# Side-chain replacements in a nanobody against a bacterial DNA ligase

Our target is DNA ligase from Gammaproteobacteria, possibly a single domain of it: MVVKAEEIDSPFAGKTVVLTGSLSQLSRDDAKARLVALGAKVAGSVSKKTDLVIAGEAAGSKLAKAQELGIEVIDEAEMMRLLGE

Our starting binder is this nanobody, numbered sequentially along the chain: EVQLVESGGGLVQPGGSLTLSCAASGSSFSSLIFAWYRQAPGKKRELVAGILSSGTTYYMDSVKGRFTISRDNAKNSVYLQMNSLRAEDTAVYYCAAIDLDDDDDSYKYWGQGTLVTVSS

In silico complex, binder last:
């Protein structure tokens, strides 16, 4: 039986998420693993399908594209709070 | 393809302990990431704890200090040691495995679940 992502009780459930910039508290691989465990799909590029961008330090063109498309952006501190809730 | 079988659930009194086991077969165990989830009747499934292929662990706030996740690559098994159990821990507990090297990050392998009941 396949469990749908929306059936997980999580602020990330069913969301397409992009990580950009440098993270200081988790590796990008660790962050991805935890986001996927909470029901997110982690994508490599920002598109109109993207629901959330998590921007670390020195975020580049992905952050700019998110701002252009009106996509929600949070920083690493907010990500850590939501991961630990 | 990975197959997961949970065991170790049962009825315990508040303050008691249980160890859940998850036996994995089918794929290279050491490259997989595992997590325990739980689901009470009528509620969504919630993440409890996870363990990365590196051995790094993480816990949701509701279980920190009471539960410990571990893995034994030689036995292809994942464990959840549950201490200081409370009535609100009553749920069906599921083991899940994720292979992050696959481009399809929507797949997870799930066990059948094992029931934990915490009641006087």
């Amino acid at each position: 039986m396949v469990v749908k992502a929306e059936e997980i009780d999580s602020p990330f459930a069913g969301k397409t998420v992009v990580l950009t910039g440098s993270l200081s508290q988790l590796s990008r691989d660790d962050a991805k693993a935890r986001l996927v465990a909470l029901g997110a799909k982690v994508a490599g590029s920002v598109s109109k399908k993207t629901d959330l961008v998590i921007a670390g330090e020195a975020a580049g063109s992905k952050l700019a594209k998110a701002q252009e498309l009106g996509i929600e952006v949070i920083d690493e501190a907010e990500m850590m709070r939501l991961l630990g809730e | 393809e990975v197959q997961l079988v949970e065991s170790g659930g049962g009825l315990v009194q508040p303050g008691g302990s249980l160890t859940l086991s998850c036996a994995a077969s089918g794929s290279s165990f050491s490259s997989l990431i595992f997590a325990w989830y739980r689901q009470a009747p009528g509620k969504k499934r919630e993440l409890v704890a996870g363990i990365l292929s590196s051995g790094t662990t993480y816990y949701m706030d509701s279980v920190k200090g009471r539960f410990t996740i571990s893995r034994d690559n030689a036995k292809n098994s994942v464990y959840l040691q549950m201490n200081s159990l409370r009535a609100e821990d009553t749920a069906v507990y599921y083991c899940a495995a994720i292979d992050l090297d696959d481009d399809d990050d929507s797949y997870k392998y799930w066990g059948q679940g094992t029931l934990v009941t915490v009641s006087s």

Every structure and every change in binding here is a computed prediction, and none has been measured.

## Round 1: L52N and L100I

The L52N and L100I replacements together are predicted to compromise affinity severely. In the starting binder, Leu52 in CDR2 rests against the target's Asp30, and Leu100 in CDR3 against Ala33 and Val36 on the same target helix. The variant cannot be placed reliably, so we have no new contacts to compare. Making one leucine polar and reshaping the other may spoil the fit, but we can't divide the blame. We keep the starting design.

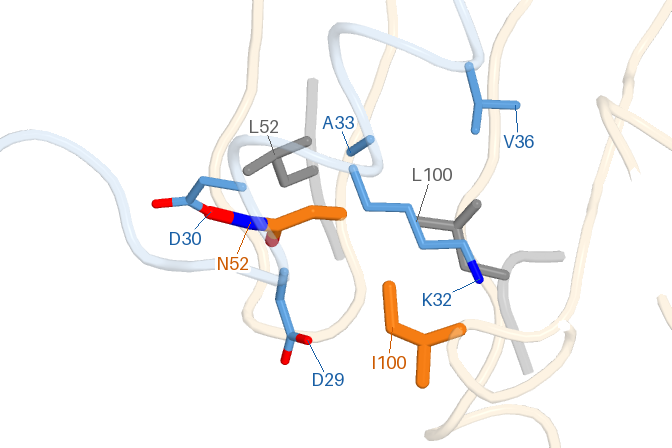
L100I and L52N, with old side chains in gray, new ones in orange, and the target's Asp29, Asp30, Lys32, Ala33 and Val36 in blue. The close-ups each come from a single predicted structure, whose polar contacts are dashed; the text follows the consensus of the predictions, so the two can differ.

## Round 2: Y58F

Against the best design so far, the Y58F variant wins on predicted affinity. Tyr58, in CDR2, lies against the target's Arg34. Take away its hydroxyl, and the ring keeps that contact while also reaching Ala37. Elsewhere, the binder's Ile33 and Leu52 settle against the target's Ala33, and Asp101 gains a backbone hydrogen bond to the target's Lys32. A plausible reading is that a wholly nonpolar ring sits more snugly on this helix. We carry Y58F forward.

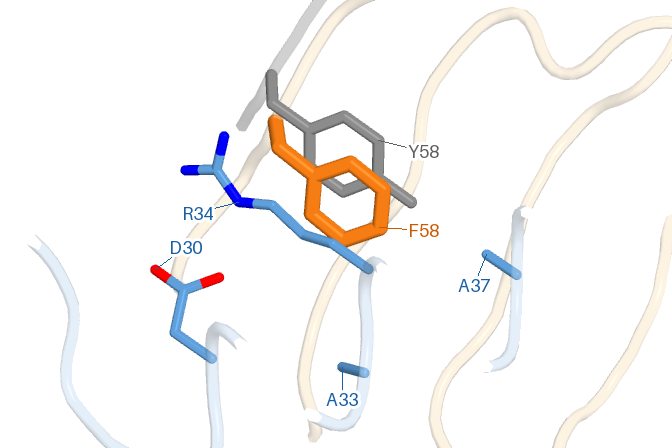
Y58F beside the target's Asp30, Ala33, Arg34 and Ala37.

## Round 3: I98M

When I98M is introduced into the best design so far, predicted binding weakens. Ile98, in CDR3, touches the target's Ala37, whereas methionine meets Ala33 and Val36, and the binder shifts. Its Leu100 leaves those two target residues for Asp29, and its Asp101 loses the hydrogen bond to Lys32. A new salt bridge from the binder's Asp105 to that lysine apparently doesn't repay the disturbed packing. Ile98 stays.

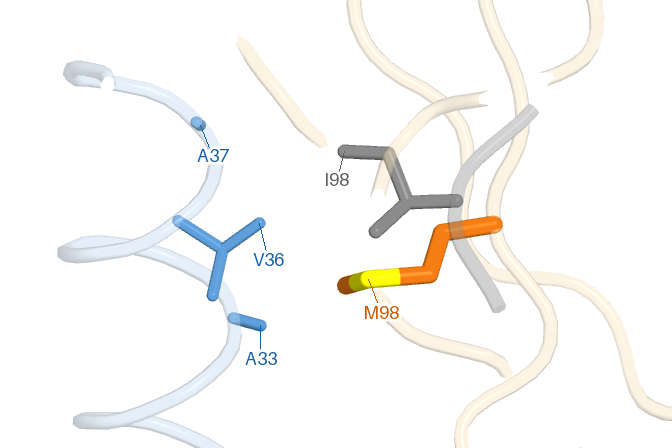
I98M with the target's Ala33, Val36 and Ala37.

## Round 4: D101A

D101A is neutral for predicted binding. This CDR3 position loses its backbone hydrogen bond to the target's Lys32, and the alanine finds no lasting partner. Meanwhile, the binder's Lys64 gains a salt bridge with the target's Glu85. The changes may offset each other, or neither may matter much. We don't keep the replacement.

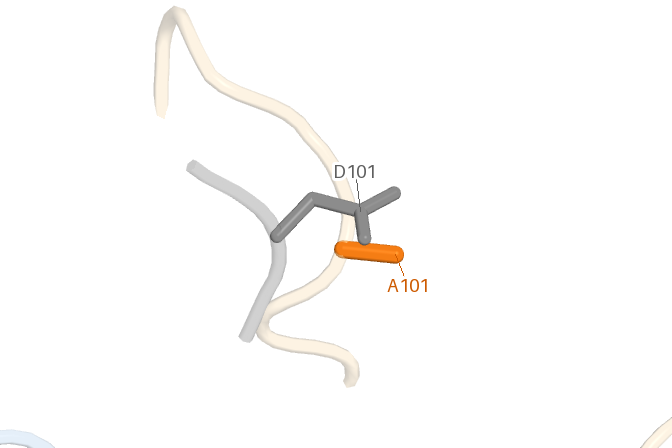
D101A, with no target residue near enough to be drawn.

## Round 5: D101E and D104W

With D101E and D104W, both in CDR3, the binder is predicted to be looser than the best design so far. Glu101 lacks the hydrogen bond to the target's Lys32. Where Asp104 touches the target's Lys41 and Ala43, tryptophan lies against Lys32, Val36 and Val42, with a backbone-to-backbone hydrogen bond to Val42. The binder's Tyr107 also reaches the helix.

But look at the cost: the binder's Ile98 leaves Ala37, and its Leu100 and Ser106 leave Val36. The new contacts seem to displace more useful ones, and we take neither replacement.

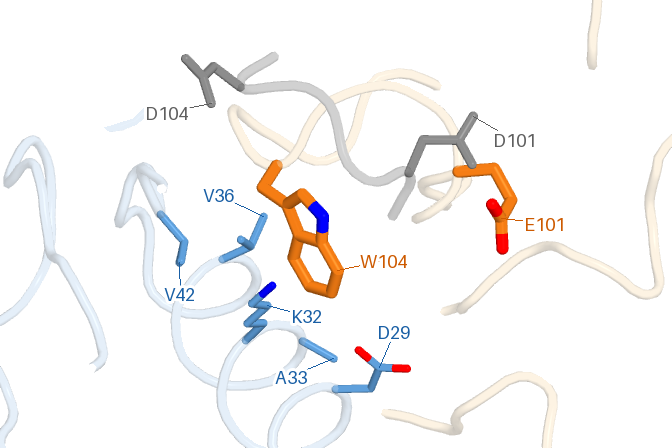
D104W and D101E, with the old binder laid onto the new pose, near the target's Asp29, Lys32, Ala33, Val36 and Val42.

## Round 6: K108Q

The K108Q replacement is expected to leave affinity about where it is. Lys108, in CDR3, hydrogen-bonds to the backbone of the target's Val36 and leans on Val36 and Ala37. Glutamine gives up the packing but preserves the bond, as its amide is also a donor. That suggests the positive charge is dispensable here. We stay with Lys108.

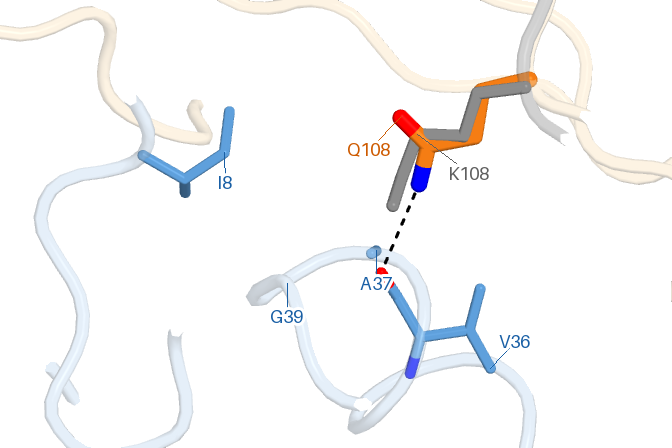
K108Q among the target's Ile8, Val36, Ala37 and Gly39.

## Round 7: I98V

Against the best design so far, the I98V variant loses on predicted affinity. Valine is one carbon smaller than isoleucine, and it gives up the target's Ala37 while only grazing Val36. The binder's Asp101 and Asp104 also lose contacts with the target's Lys32 and Ala43, although its Asp103 gains a salt bridge to Lys32. Notice that methionine loses Ala37 too, so being hydrophobic seems insufficient without the shape to reach that residue. We keep Ile98.

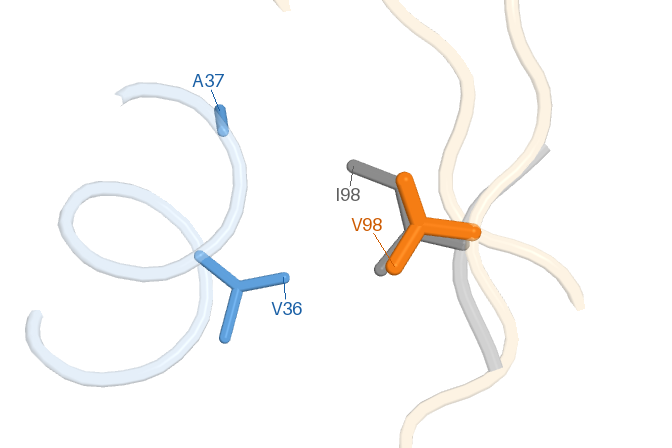
I98V next to the target's Val36 and Ala37.

## Round 8: L52N and D104V

When L52N and D104V go in together, modelled binding is weakened. Leu52 packs against the target's Asp30 and Ala33, and asparagine trades that for a hydrogen bond to Asp30. Position 104 leaves the target's Lys41 and Ala43 and merely brushes Lys32. Other CDR3 contacts form, but again the binder's Ile98 comes off Ala37, and its Leu100 and Ser106 come off Val36. Lost nonpolar packing is a likely cause, though either replacement could be responsible. Both are set aside.

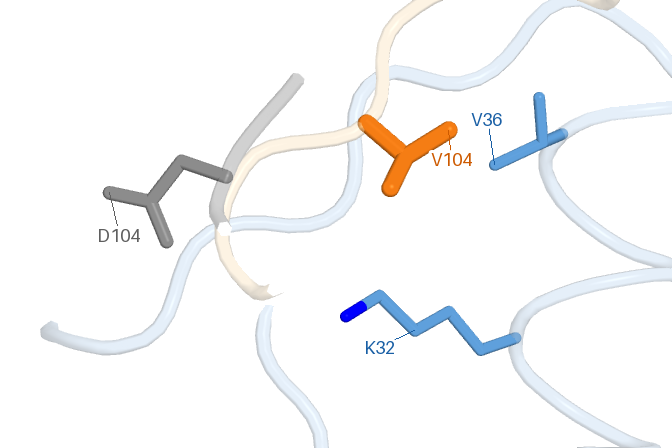
D104V, with the old binder laid onto the new pose, near the target's Lys32 and Val36.

## Round 9: L100D

L100D is strongly unfavorable for predicted binding. In the best design so far, Leu100 covers the target's Lys32, Ala33 and Val36. With aspartate, no dependable arrangement of the complex emerges. You might expect an acid to suit the nearby lysine, but in this design it probably puts a charge against nonpolar surface, where shedding water is costly. Leu100 stays.

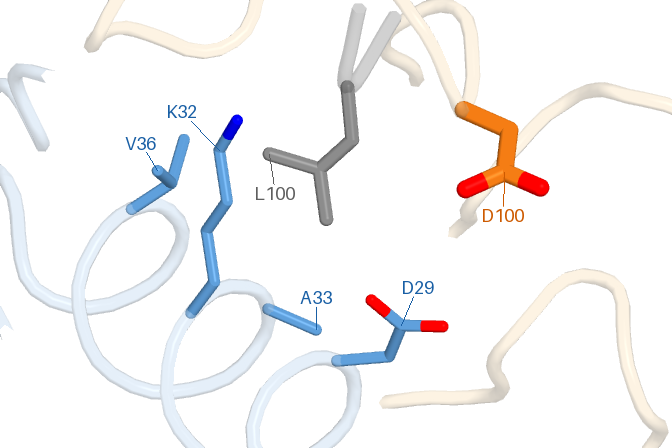
L100D, with the variant laid onto the earlier design's pose, beside the target's Asp29, Lys32, Ala33 and Val36.

## Round 10: I98W and D99E

With I98W and D99E, the binder is predicted to be tighter than the best design so far. Ile98 reaches only the target's Ala37, while the broad tryptophan ring spans Val36 and Ala37. Its CDR3 neighbor at position 99 has no persistent target contact before or after. The binder's Leu100 exchanges Val36 for Asp29 on the target, and its Asp101 and Asp104 let go of Lys32 and Ala43.

Fuller coverage by tryptophan is the natural explanation, but the replacements arrive together, so the credit belongs to the pair. We carry both forward.

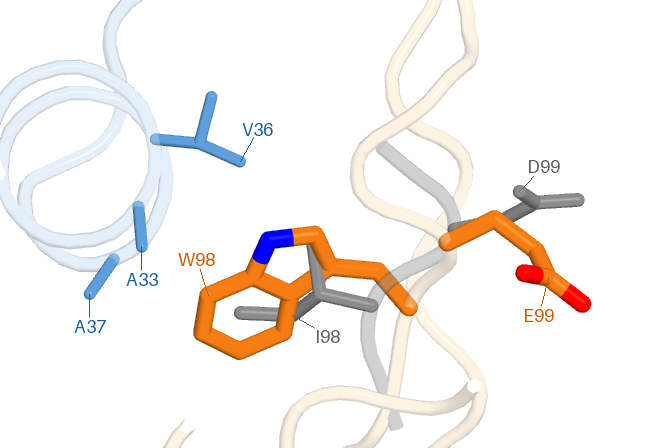
I98W and D99E with the target's Ala33, Val36 and Ala37.

## Round 11: F58E and L100Y

The F58E and L100Y replacements are predicted to cut affinity sharply. Beforehand, Phe58 sits on the target's Arg34 and Ala37, and Leu100 on Asp29, Lys32 and Ala33, with a backbone hydrogen bond to Lys32. Afterward, the binder's placement is too uncertain to read contacts from. A charge in place of a ring could do the damage, and so could the extra bulk at position 100. We keep neither.

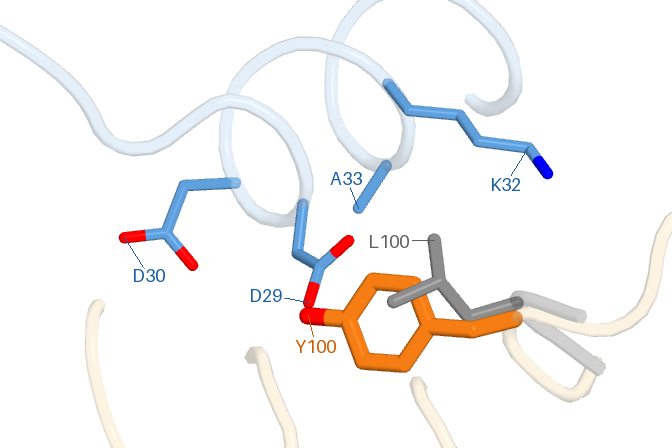
L100Y near the target's Asp29, Asp30, Lys32 and Ala33.

## Round 12: F34M

Against the best design so far, the F34M variant ties on predicted affinity. Neither side chain at this CDR1 position holds a contact with the target. The indirect changes run both ways: the binder's Asp101 and Asp104 regain the target's Lys32 and Ala43, while its Leu100 slips off Ala33. We retain Phe34.

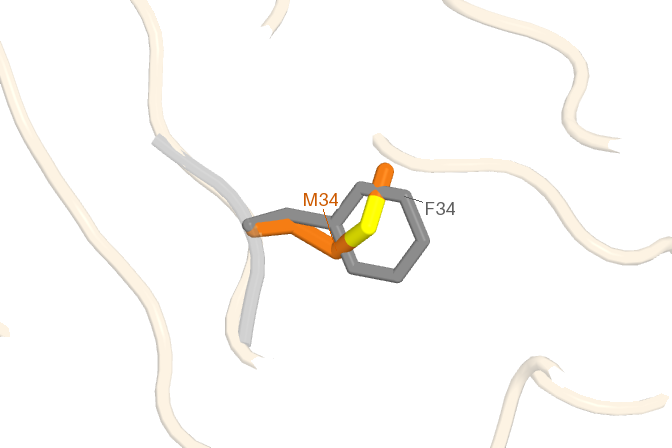
F34M, with no target residue close enough to appear.

## Round 13: D101A

When D101A is introduced into the design that now carries Trp98 and Glu99, predicted binding is essentially unchanged. Asp101 only skims the target's Lys32, and alanine makes a backbone hydrogen bond to it. In round 4 the same replacement loses that bond and also ties, so neither the bond nor the acidic side chain looks decisive. Asp101 stays.

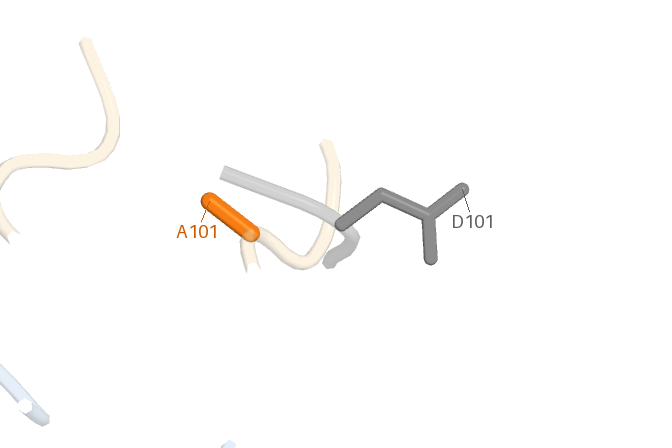
D101A in close-up, with no target residue within drawing range.

## Round 14: T57P

T57P is favorable for predicted binding. Thr57, in CDR2, has only a glancing contact with the target's Arg34, and proline has no stable contact at all. The gains appear in the binder's framework, where Met60 and Asp61 close against the target's Gly84, and Asp61 forms a backbone-to-backbone hydrogen bond with it. Proline restricts the backbone, so it may hold this stretch in a shape that suits the target's C-terminal end. We carry T57P forward.

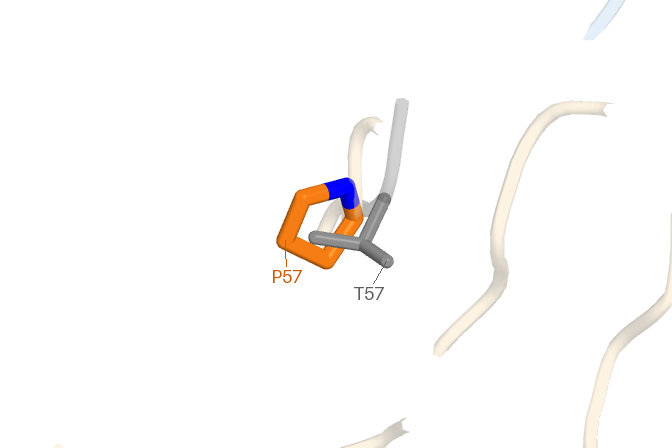
T57P, with no target residue near enough to be shown.

## Round 15: D102E

With D102E, predicted binding is on par with the best design so far. Asp102, in CDR3, hardly reaches the target's Lys32, and the longer glutamate finds no regular partner. The binder's Asp105 also loses contact with the target's Lys41 at no evident cost, which suggests that this part of the loop contributes little. We leave Asp102 in place.

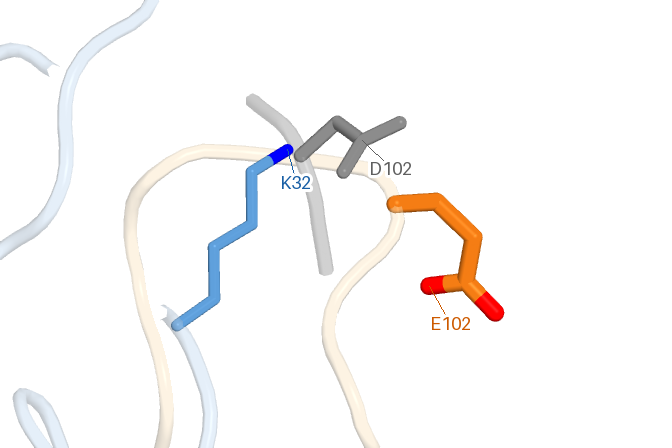
D102E near the target's Lys32.

## Round 16: F58E

The F58E replacement, on its own, is predicted to compromise affinity severely. Glutamate still lies against the target's Arg34, but shows no salt bridge and loses the ring's contact with Ala37. The losses spread: the binder's Tyr37, Leu52 and Met60 stop packing against the target's Ala37, Asp30 and Leu38, respectively. The ring therefore appears to seat a wider part of the interface. This replacement could account for round 11, leaving the effect of L100Y unknown. Phe58 stays.

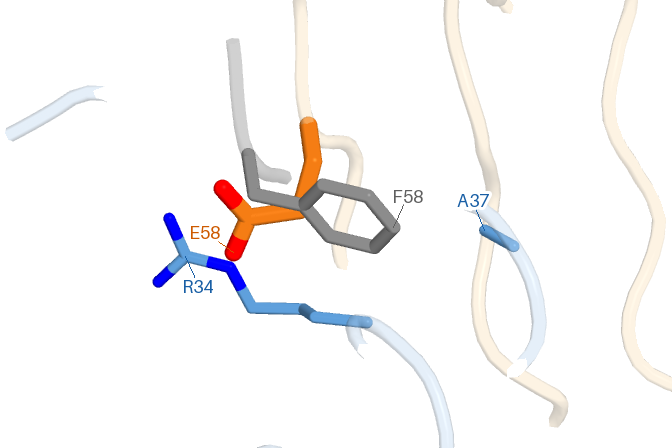
F58E beside the target's Arg34 and Ala37.

## Round 17: S106V

Against the best design so far, the S106V variant comes out level on predicted affinity. Ser106, in CDR3, just brushes the target's Val36, and valine makes fuller contact. Why no gain? The contacts don't tell us, although the binder's Trp98 may already supply most of the benefit of covering Val36. We keep Ser106.

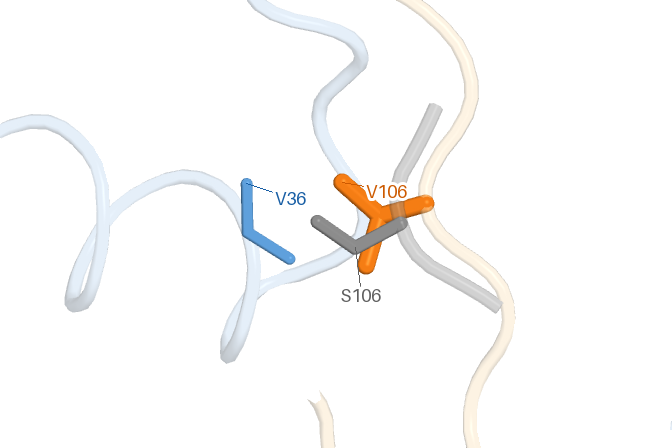
S106V next to the target's Val36.

## Round 18: L100D

When L100D is introduced into the best design so far, predicted binding is left essentially unchanged. Leu100 rests on the target's Asp29, Lys32 and Ala33, and aspartate maintains none of those contacts.

Compare that with the large predicted loss in round 9. The binder has since acquired I98W, D99E and T57P, and Trp98 now covers the target's Val36 in place of Leu100. That may make the leucine dispensable, though no variant isolates the cause. We don't adopt the replacement.

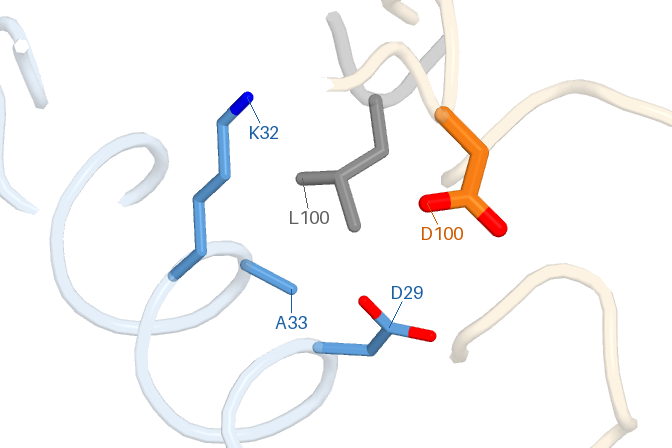
L100D with the target's Asp29, Lys32 and Ala33.

## The design with T57P, Y58F, I98W and D99E

The best design overall comes from round 14. It has a confidently modelled interface and is predicted to bind far better than the start.

Here is its sequence: EVQLVESGGGLVQPGGSLTLSCAASGSSFSSLIFAWYRQAPGKKRELVAGILSSGTPFYMDSVKGRFTISRDNAKNSVYLQMNSLRAEDTAVYYCAAWELDDDDDSYKYWGQGTLVTVSS

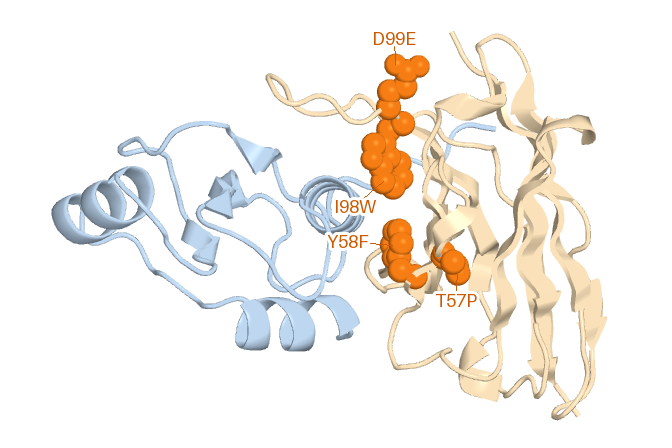
The whole final complex, with the target in pale blue, the binder in pale orange, and the side chains that differ from the start as orange spheres.

## What this target wants from a binder

The predictions favor nonpolar coverage of the target helix from Asp29 to Leu38, especially Val36 and Ala37. On the binder, that means phenylalanine at position 58 and a hydrophobic side chain at 98 that reaches Ala37, with tryptophan doing best, tested only alongside Glu99. Leucines at 52 and 100 extend the coverage, although the need for Leu100 depends on the surrounding design.

They also favor proline at binder position 57, apparently because it helps Met60 and Asp61 meet the target's Gly84. At position 108, either lysine or glutamine supplies the hydrogen bond to the target's backbone. In the framework, Tyr37 and Leu47 meet the helix, while Lys44 and Arg45 meet the target's loop around Asp9, but no replacement tests them.

The predictions argue against glutamate at binder position 58, valine or methionine at 98, and aspartate at 100 while that position covers Val36. Asparagine at 52 and tryptophan or valine at 104 are suspect too, though they appear only in pairs. Single replacements at 34, 101, 102 and 106 offer no predicted gain, and extra salt bridges or hydrogen bonds look like a poor trade whenever the binder gives up its packing on the target's Ala37.